Side-chain edits in a minibinder designed against ribosomal protein uL18

The starting design was a 75-residue minibinder that laid four strands against a largely β-stranded face of large ribosomal subunit protein uL18. Predicted interface quality underlay every statement about binding here, and the structures too were computed rather than measured.

Target sequence: MSIGKNVARLRRAKSTRVHIRKLGVPRLSVLRTGRHLYAQIFTADGSKVIAAANTLQSQVKDGLKNGKNSLAATKVGKLIAERAKAVGVDRIAFDRSGYLYHGRIKILADAARDAGLKF

Starting binder sequence: MKRILKSGPREVFLQRGYLTFVYKNGVMVIVPLNGSEKEAVVFPEQPDSFDDIFDSEEEREEFLRLLREERRKYQ

Predicted complex (target, then binder):
Amino acid sequence: MSIGKNVARLRRAKSTRVHIRKLGVPRLSVLRTGRHLYAQIFTADGSKVIAAANTLQSQVKDGLKNGKNSLAATKVGKLIAERAKAVGVDRIAFDRSGYLYHGRIKILADAARDAGLKF
Amino acid sequence: MKRILKSGPREVFLQRGYLTFVYKNGVMVIVPLNGSEKEAVVFPEQPDSFDDIFDSEEEREEFLRLLREERRKYQ
């Protein structure tokens, strides 16, 4: 009987618990218009919006010409992560809302992850 | 306090059962599609109540008119 066998069993039990937790986490949803990006975090059951950010807000648009470029996507990603953490949320499920995971959507998600959101 | 709603919203969209009214300064008023507008939340700064969002009764009534129009699109 080896220690590695017990470790593998414990790892499988931990993975199951992590999967269950993902089912109950808030969701980060995004919307891209021709001019702006919008991010909202919904509770897991969808009953409330607990954080939101967009490229029209002064924290994002100071120093920018418009809200469409890669820098704006980075700033919204950082801002939504900061606002999520301010209400006690650090783990979310990313809902790309039917967009392909590239371009400004990917930049927003990467920035949110870099700022501490786990997904 | 700034006149948040002095012009109409720049964007209105439905996401996950909520209508979001986005104004030119980035303020979002988020209202359940099916429910009371008294449950609205405002970002980035939440007022004490729904009525505190507005500077005048005229602004309040115009918002409620827009809300009815948007809800009608999803009936």

The binder's first strand lay over target Ser29, Leu31, Thr33 and Tyr38, and the loop after it formed a salt bridge from binder Arg16 to target Asp95. The second strand reached target Tyr38, Gln40, Phe42 and the Ser47–Val49 loop, while the third and fourth covered target Val49 to Asn54. Each variant was built on and compared with the best design so far, called the reference. All edited positions belong to the binder.

Variant 1. Ile30Val shortened a third-strand side chain that packed against target Val49. The predicted effect on binding was inconsequential, and the edit was not kept. Valine still reached target Val49, suggesting that isoleucine's extra carbon contributed little.

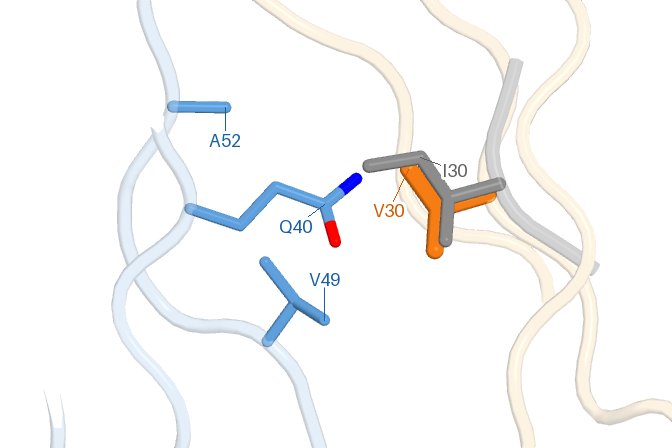
Ile30Val beside target Gln40, Val49 and Ala52, with the old side chain in gray, the new one in orange and target residues in blue. Only one of the repeated predictions is pictured each time, with dashes for its possible hydrogen bonds; a bond that most other predictions lack is treated as absent in the text.

Variant 2. Val41Phe enlarged a fourth-strand residue that only grazed target Val49. Per the model, the edit probably raised affinity greatly, and this variant became the reference. The ring packed against target Lys48 and Val49, while binder Tyr18 traded its packing on target Ser47 for a hydrogen bond to the target Gly46 backbone. Phenylalanine likely covered nonpolar surface that valine was too short to reach.

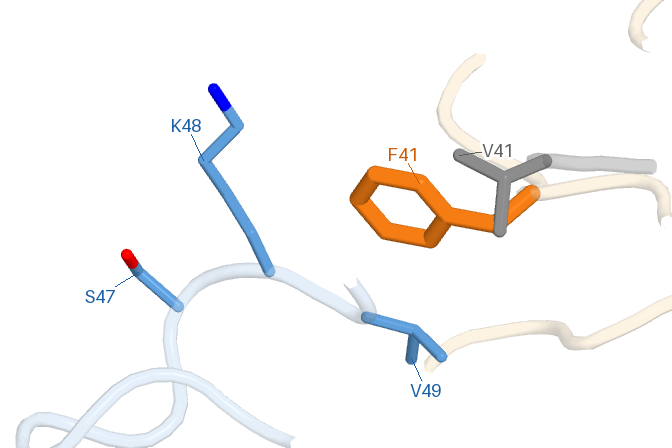
Val41Phe near target Ser47, Lys48 and Val49.

Variant 3. Pro9Leu changed a loop residue with no lasting target contact. Relative to the reference, the predicted interaction was neither stronger nor weaker, so proline stayed. Leucine also made no persistent contact. Binder Arg10 no longer lay near the like-charged target Arg35, but this brought no evident benefit.

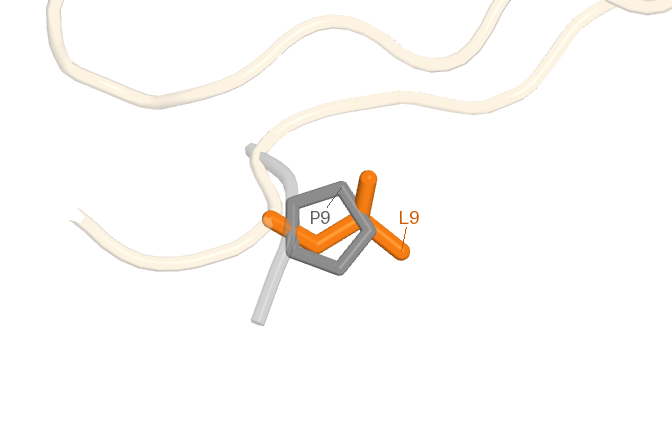
Pro9Leu, with no target residue close enough to be drawn.

Variant 4. Glu11Arg/Phe41Leu replaced a first-strand glutamate resting on target Tyr38 and the ring lying against target Lys48 and Val49. When the pair was introduced, modelled binding weakened, and the reference stood. Arginine packed on target Thr33 and Tyr38, leucine kept only target Val49, and binder Tyr18 lost its bond to target Gly46 while regaining contact with target Ser47. Reduced coverage by leucine was a plausible cause, but the charge reversal could also have contributed.

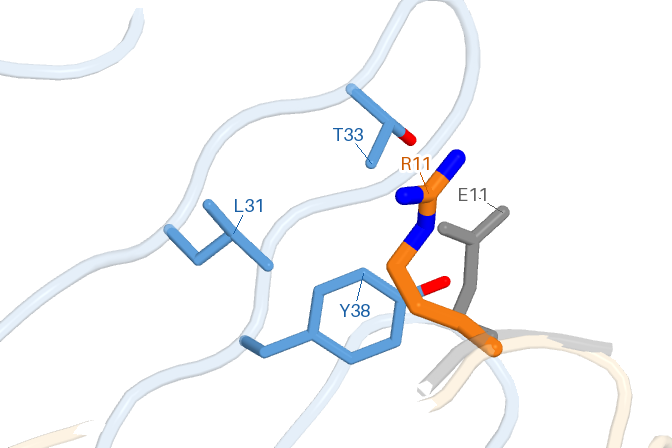
Glu11Arg near target Leu31, Thr33 and Tyr38.

Variant 5. Gln15Phe replaced a first-strand glutamine that packed on target Ser29 and Phe42 and hydrogen-bonded to the target Val30 backbone. The edit was predicted to compromise affinity and was dropped. The ring touched target Ser29, Val30, Leu31, Gln40 and Phe42 but could not form the hydrogen bond. Elsewhere, binder Arg10 and Phe13 lost packing, while binder Glu11 and Met28 gained contacts. Broader coverage apparently did not compensate for removing a polar group from this partly polar site.

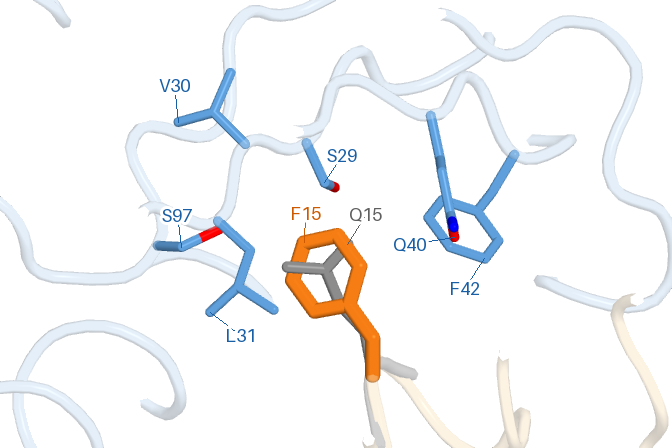
Gln15Phe among target Ser29, Val30, Leu31, Gln40 and Phe42.

Variant 6. Glu11Arg/Ile30Trp altered residues that packed on target Tyr38 and Val49, respectively. The model suggested that the pair left affinity far lower than before, and neither edit was retained. The binder could not be placed reliably, so no new contacts could be assigned. Tryptophan may have overfilled a site suited to isoleucine or valine, although its effect was not separated from that of arginine.

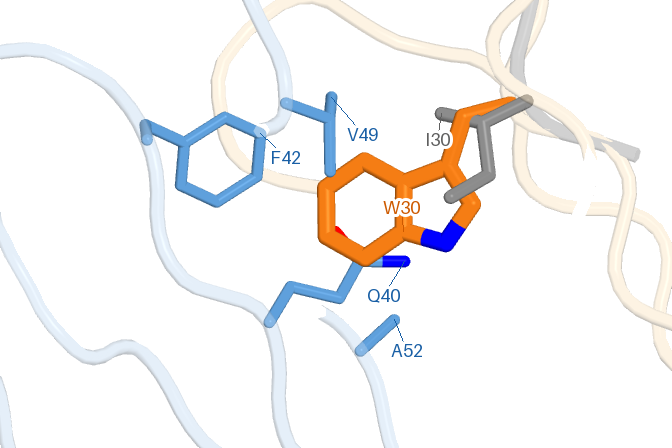
Ile30Trp laid onto the earlier design's pose, near target Gln40, Phe42, Val49 and Ala52.

Variant 7. Val22Trp changed a second-strand valine that sat against target Tyr38. The computed verdict was severely detrimental, and valine was kept. Again, no trustworthy binding arrangement emerged. This time a single edit was responsible, and the likeliest explanation was that the large indole ring did not fit where a compact side chain had.

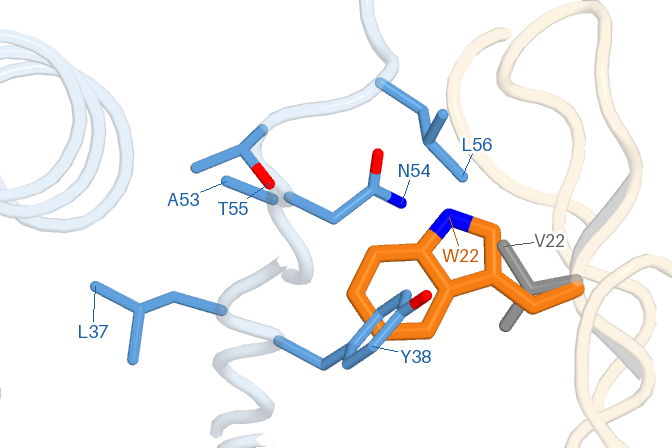
Val22Trp laid onto the earlier design's pose, near target Tyr38, Asn54 and Leu56.

Variant 8. Tyr18His/Met28Asn changed two residues in adjacent strands. The tyrosine had packed on target Phe42 and Val49 and hydrogen-bonded to the backbone of target Gly46 and Ser47, and the methionine had packed on target Gln40 and Ala52. Per the model, the pair probably lowered affinity, so the reference was unchanged. Histidine preserved the packing but lost the backbone bonds, presumably for lack of reach. Asparagine exchanged methionine's packing for a hydrogen bond to target Asn54. Either loss could have mattered.

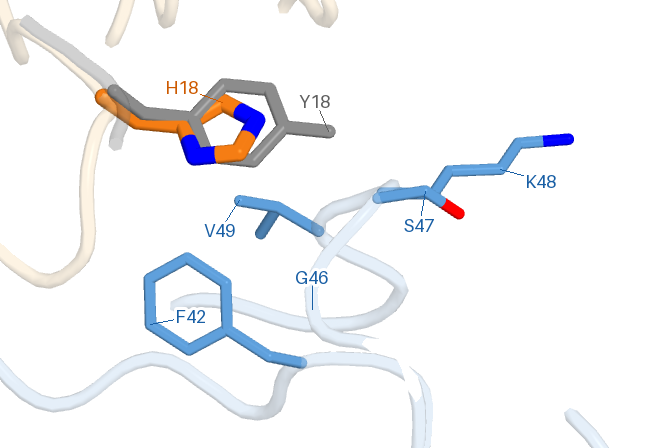
Tyr18His beside target Phe42 and the Gly46–Val49 loop.

Variant 9. Gln15His/Phe43Ser replaced the glutamine that contacted target Ser29, Val30 and Phe42, and a fourth-strand ring lying along target Val49 to Ala52. Relative to the reference, the predicted interaction became much stronger, and both edits were carried forward alongside Val41Phe. Histidine hydrogen-bonded to target Ser29 and packed on target Leu31 and Phe42, combining a ring with the polarity that phenylalanine had lacked. Serine hydrogen-bonded to target Gln57, Arg83 and the Ala52 backbone. Binder Phe41 now occupied the stretch that Phe43 had covered, and binder Glu11 hydrogen-bonded to target Thr33 and Tyr38. The gain plausibly came from adding polar bonds while keeping that stretch covered, but it could not be assigned to either edit alone.

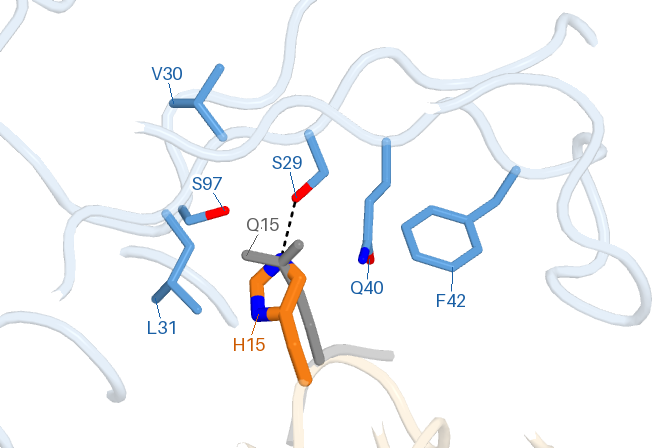
Gln15His among target Ser29, Val30, Leu31, Gln40 and Phe42.

Variant 10. Asn25Ile/Ser43Thr changed a loop asparagine that brushed target Leu56, Gln57, Ser58 and Lys61, and the serine bonded to target Ala52, Gln57 and Arg83. With these edits in the reference, binding was predicted to weaken, and both were discarded. Isoleucine made only glancing contact. Threonine still touched target Ala52, but of the hydrogen bonds it kept only that to target Gln57, and binder Pro44 lost its packing there. The added methyl group may have misdirected the hydroxyl, though the loop edit was not ruled out.

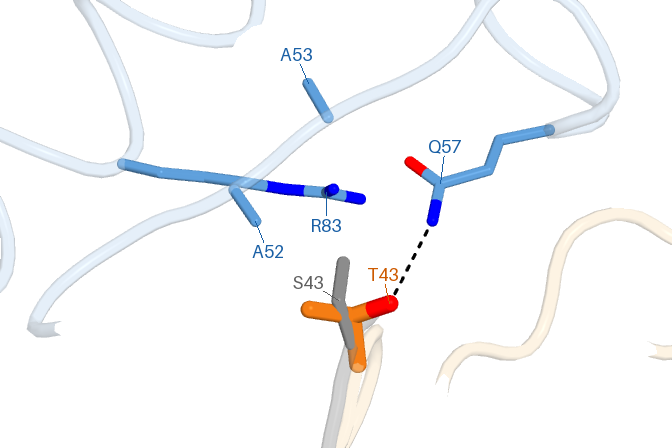
Ser43Thr near target Ala52, Ala53, Gln57 and Arg83.

Variant 11. Phe41Ile replaced the ring that now spanned target Val49, Ile50, Ala51 and Ala52. The edit sharply compromised predicted affinity and was not adopted. Isoleucine touched only target Val49, much as valine and leucine had. Hydrophobicity alone thus seemed insufficient, and the site appeared to need the length and flat face of an aromatic ring.

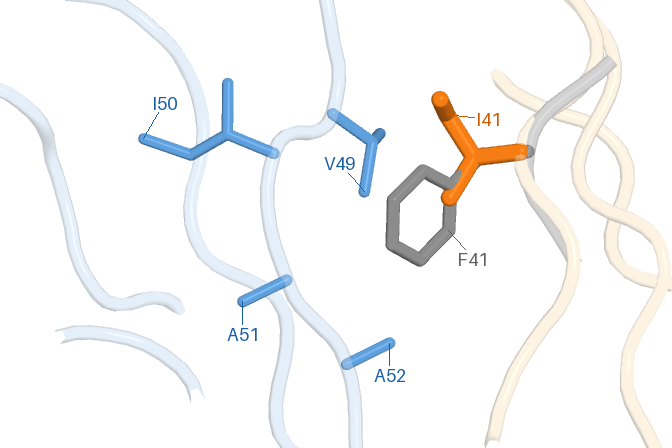
Phe41Ile beside target Val49, Ile50, Ala51 and Ala52.

Variant 12. Phe13Val/Gly26Glu altered a first-strand ring packed on target Leu31 and Tyr38, and a third-strand glycine whose backbone hydrogen-bonded to target Asn54 and Gln57. The model suggested that affinity ended up far lower, and the reference was retained. No dependable bound structure was obtained. Valine may have left a gap, or glutamate may have obstructed the close backbone approach that glycine allowed.

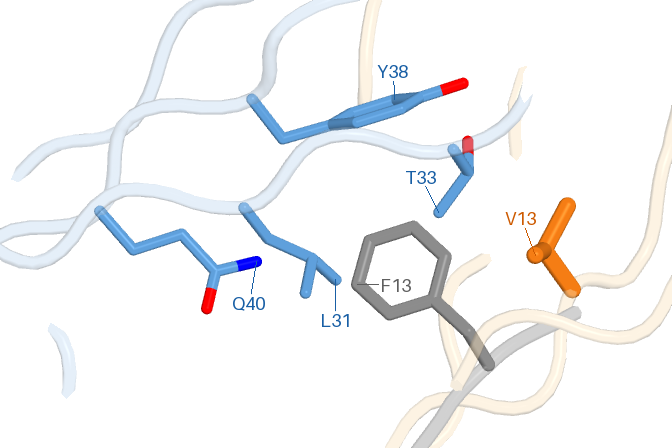
Phe13Val laid onto the earlier design's pose, near target Leu31, Thr33, Tyr38 and Gln40.

Variant 13. Thr20Tyr enlarged a second-strand residue that hydrogen-bonded to target Gln40. The predicted effect was strongly detrimental, so threonine stayed. Tyrosine both bonded to and packed on target Gln40, while binder Phe13 gained contact with target Thr33 and binder Tyr18 lost contact with target Lys48. These changes did not explain so large a drop, although crowding between the two sheets was one possibility.

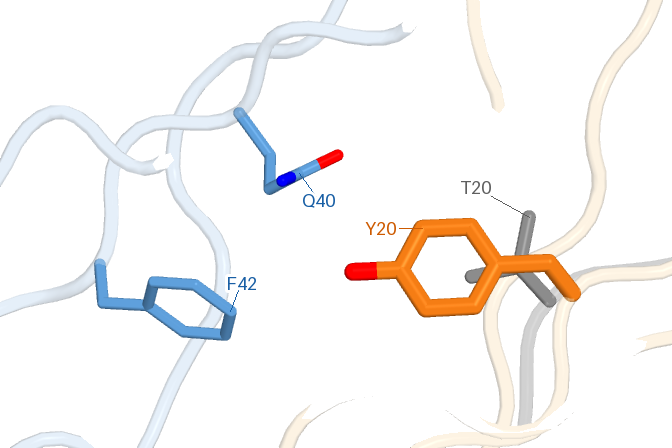
Thr20Tyr near target Gln40 and Phe42.

Variant 14. Phe41Pro/Pro44Ala replaced the ring on target Val49 to Ala52 and a loop proline resting on target Gln57. Per the model, the pair probably lowered affinity drastically, and it was set aside. Neither new residue held a contact with the target, and binder Arg10, Tyr18 and Met28 each lost some packing. Removing the ring had already been costly in Phe41Ile, and proline, which lacks a backbone NH, may also have distorted the strand. Alanine's share remained unknown.

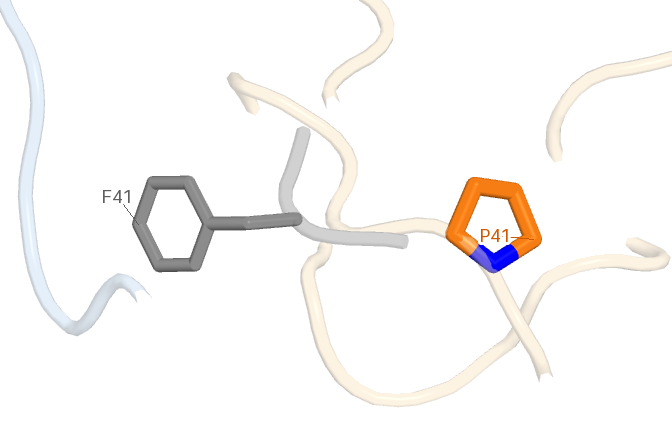
Phe41Pro, with the old binder laid onto the new pose and no target residue close enough to be drawn.

Variant 15. Phe41Tyr added a hydroxyl to the same ring along target Val49 to Ala52. Relative to the reference, the modelled interaction was essentially unchanged, and phenylalanine was kept. Tyrosine reproduced the packing and added a hydrogen bond to the target Ile50 backbone. The ring seemed to be what mattered, with the new bond perhaps only repaying the cost of removing water from the hydroxyl.

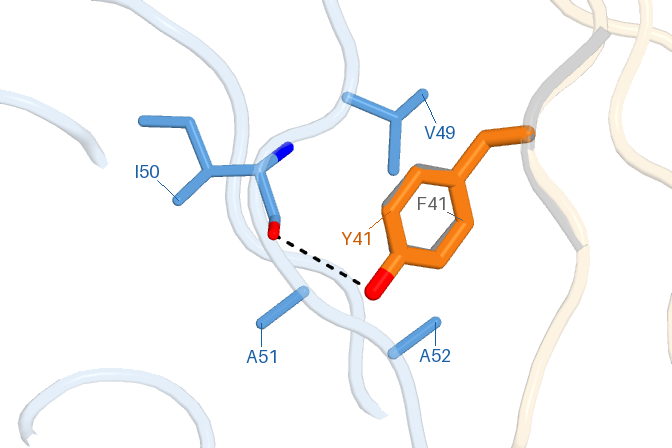
Phe41Tyr beside target Val49, Ile50, Ala51 and Ala52.

Variant 16. Tyr18Phe/Pro44Tyr changed the tyrosine that packed on target Phe42, Lys48 and Val49 and bonded to the target Gly46–Lys48 backbone, along with the proline on target Gln57. When both were introduced, predicted binding weakened, and neither was kept. Phenylalanine retained the packing without the hydrogen bonds, and the new tyrosine found no stable partner. Binder Ser43 also lost its contacts with target Ala52 and Arg83. Either the missing hydroxyl or a loosened loop next to the serine could have been responsible.

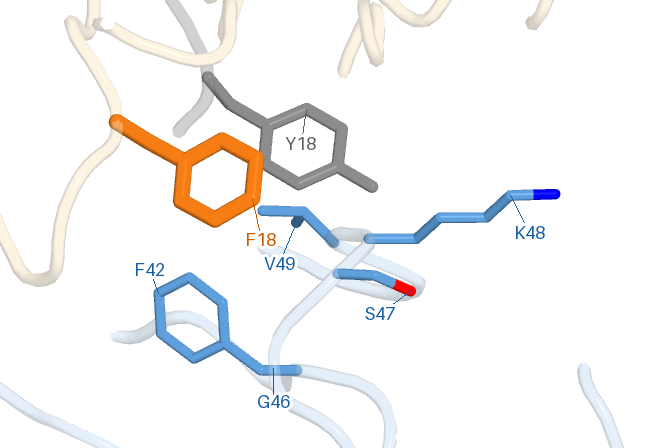
Tyr18Phe beside target Phe42 and the Gly46–Val49 loop.

The best design overall was variant 9, carrying Gln15His/Val41Phe/Phe43Ser. Its interface was modelled with confidence, and it was predicted to bind far better than the starting design.

Final binder sequence: MKRILKSGPREVFLHRGYLTFVYKNGVMVIVPLNGSEKEAFVSPEQPDSFDDIFDSEEEREEFLRLLREERRKYQ

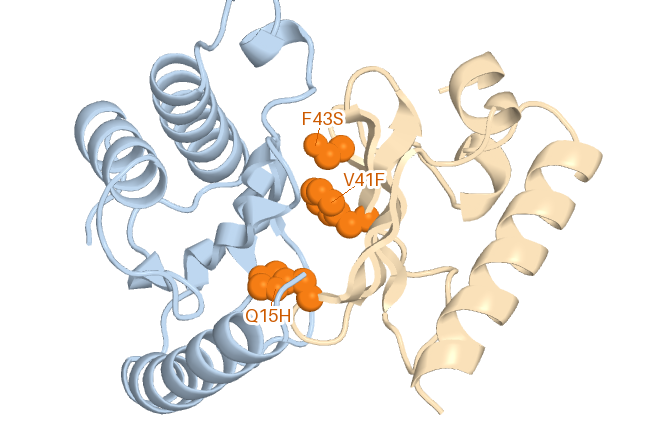
The whole final complex, with the target in pale blue, the binder in pale orange and the side chains that differ from the start as orange spheres.

The predictions favored, most clearly, an aromatic ring at binder position 41, either phenylalanine or tyrosine, covering target Val49 to Ala52. They also favored hydrogen-bonding side chains nearby and across the sheet: a small serine at binder 43 facing target Ala52, Gln57 and Arg83, histidine at binder 15 facing target Ser29, and tyrosine at binder 18 reaching the target Gly46–Lys48 backbone. Support for these three came from paired edits and was less direct. Compact residues were preferred at binder 20 and 22, against target Gln40 and Tyr38, and isoleucine or valine sufficed at binder 30. Binder Glu11, Phe13, Gly26, Met28 and Pro44 also contacted the target but were never tested singly, and the Arg16 salt bridge was never edited.

The predictions argued against aliphatic residues or proline at binder 41, a purely nonpolar ring at 15, and bulky aromatics at 20, 22 and possibly 30. Touching more of the target did not by itself improve predicted binding, which appeared to depend on matching each side chain's size and polarity to its site.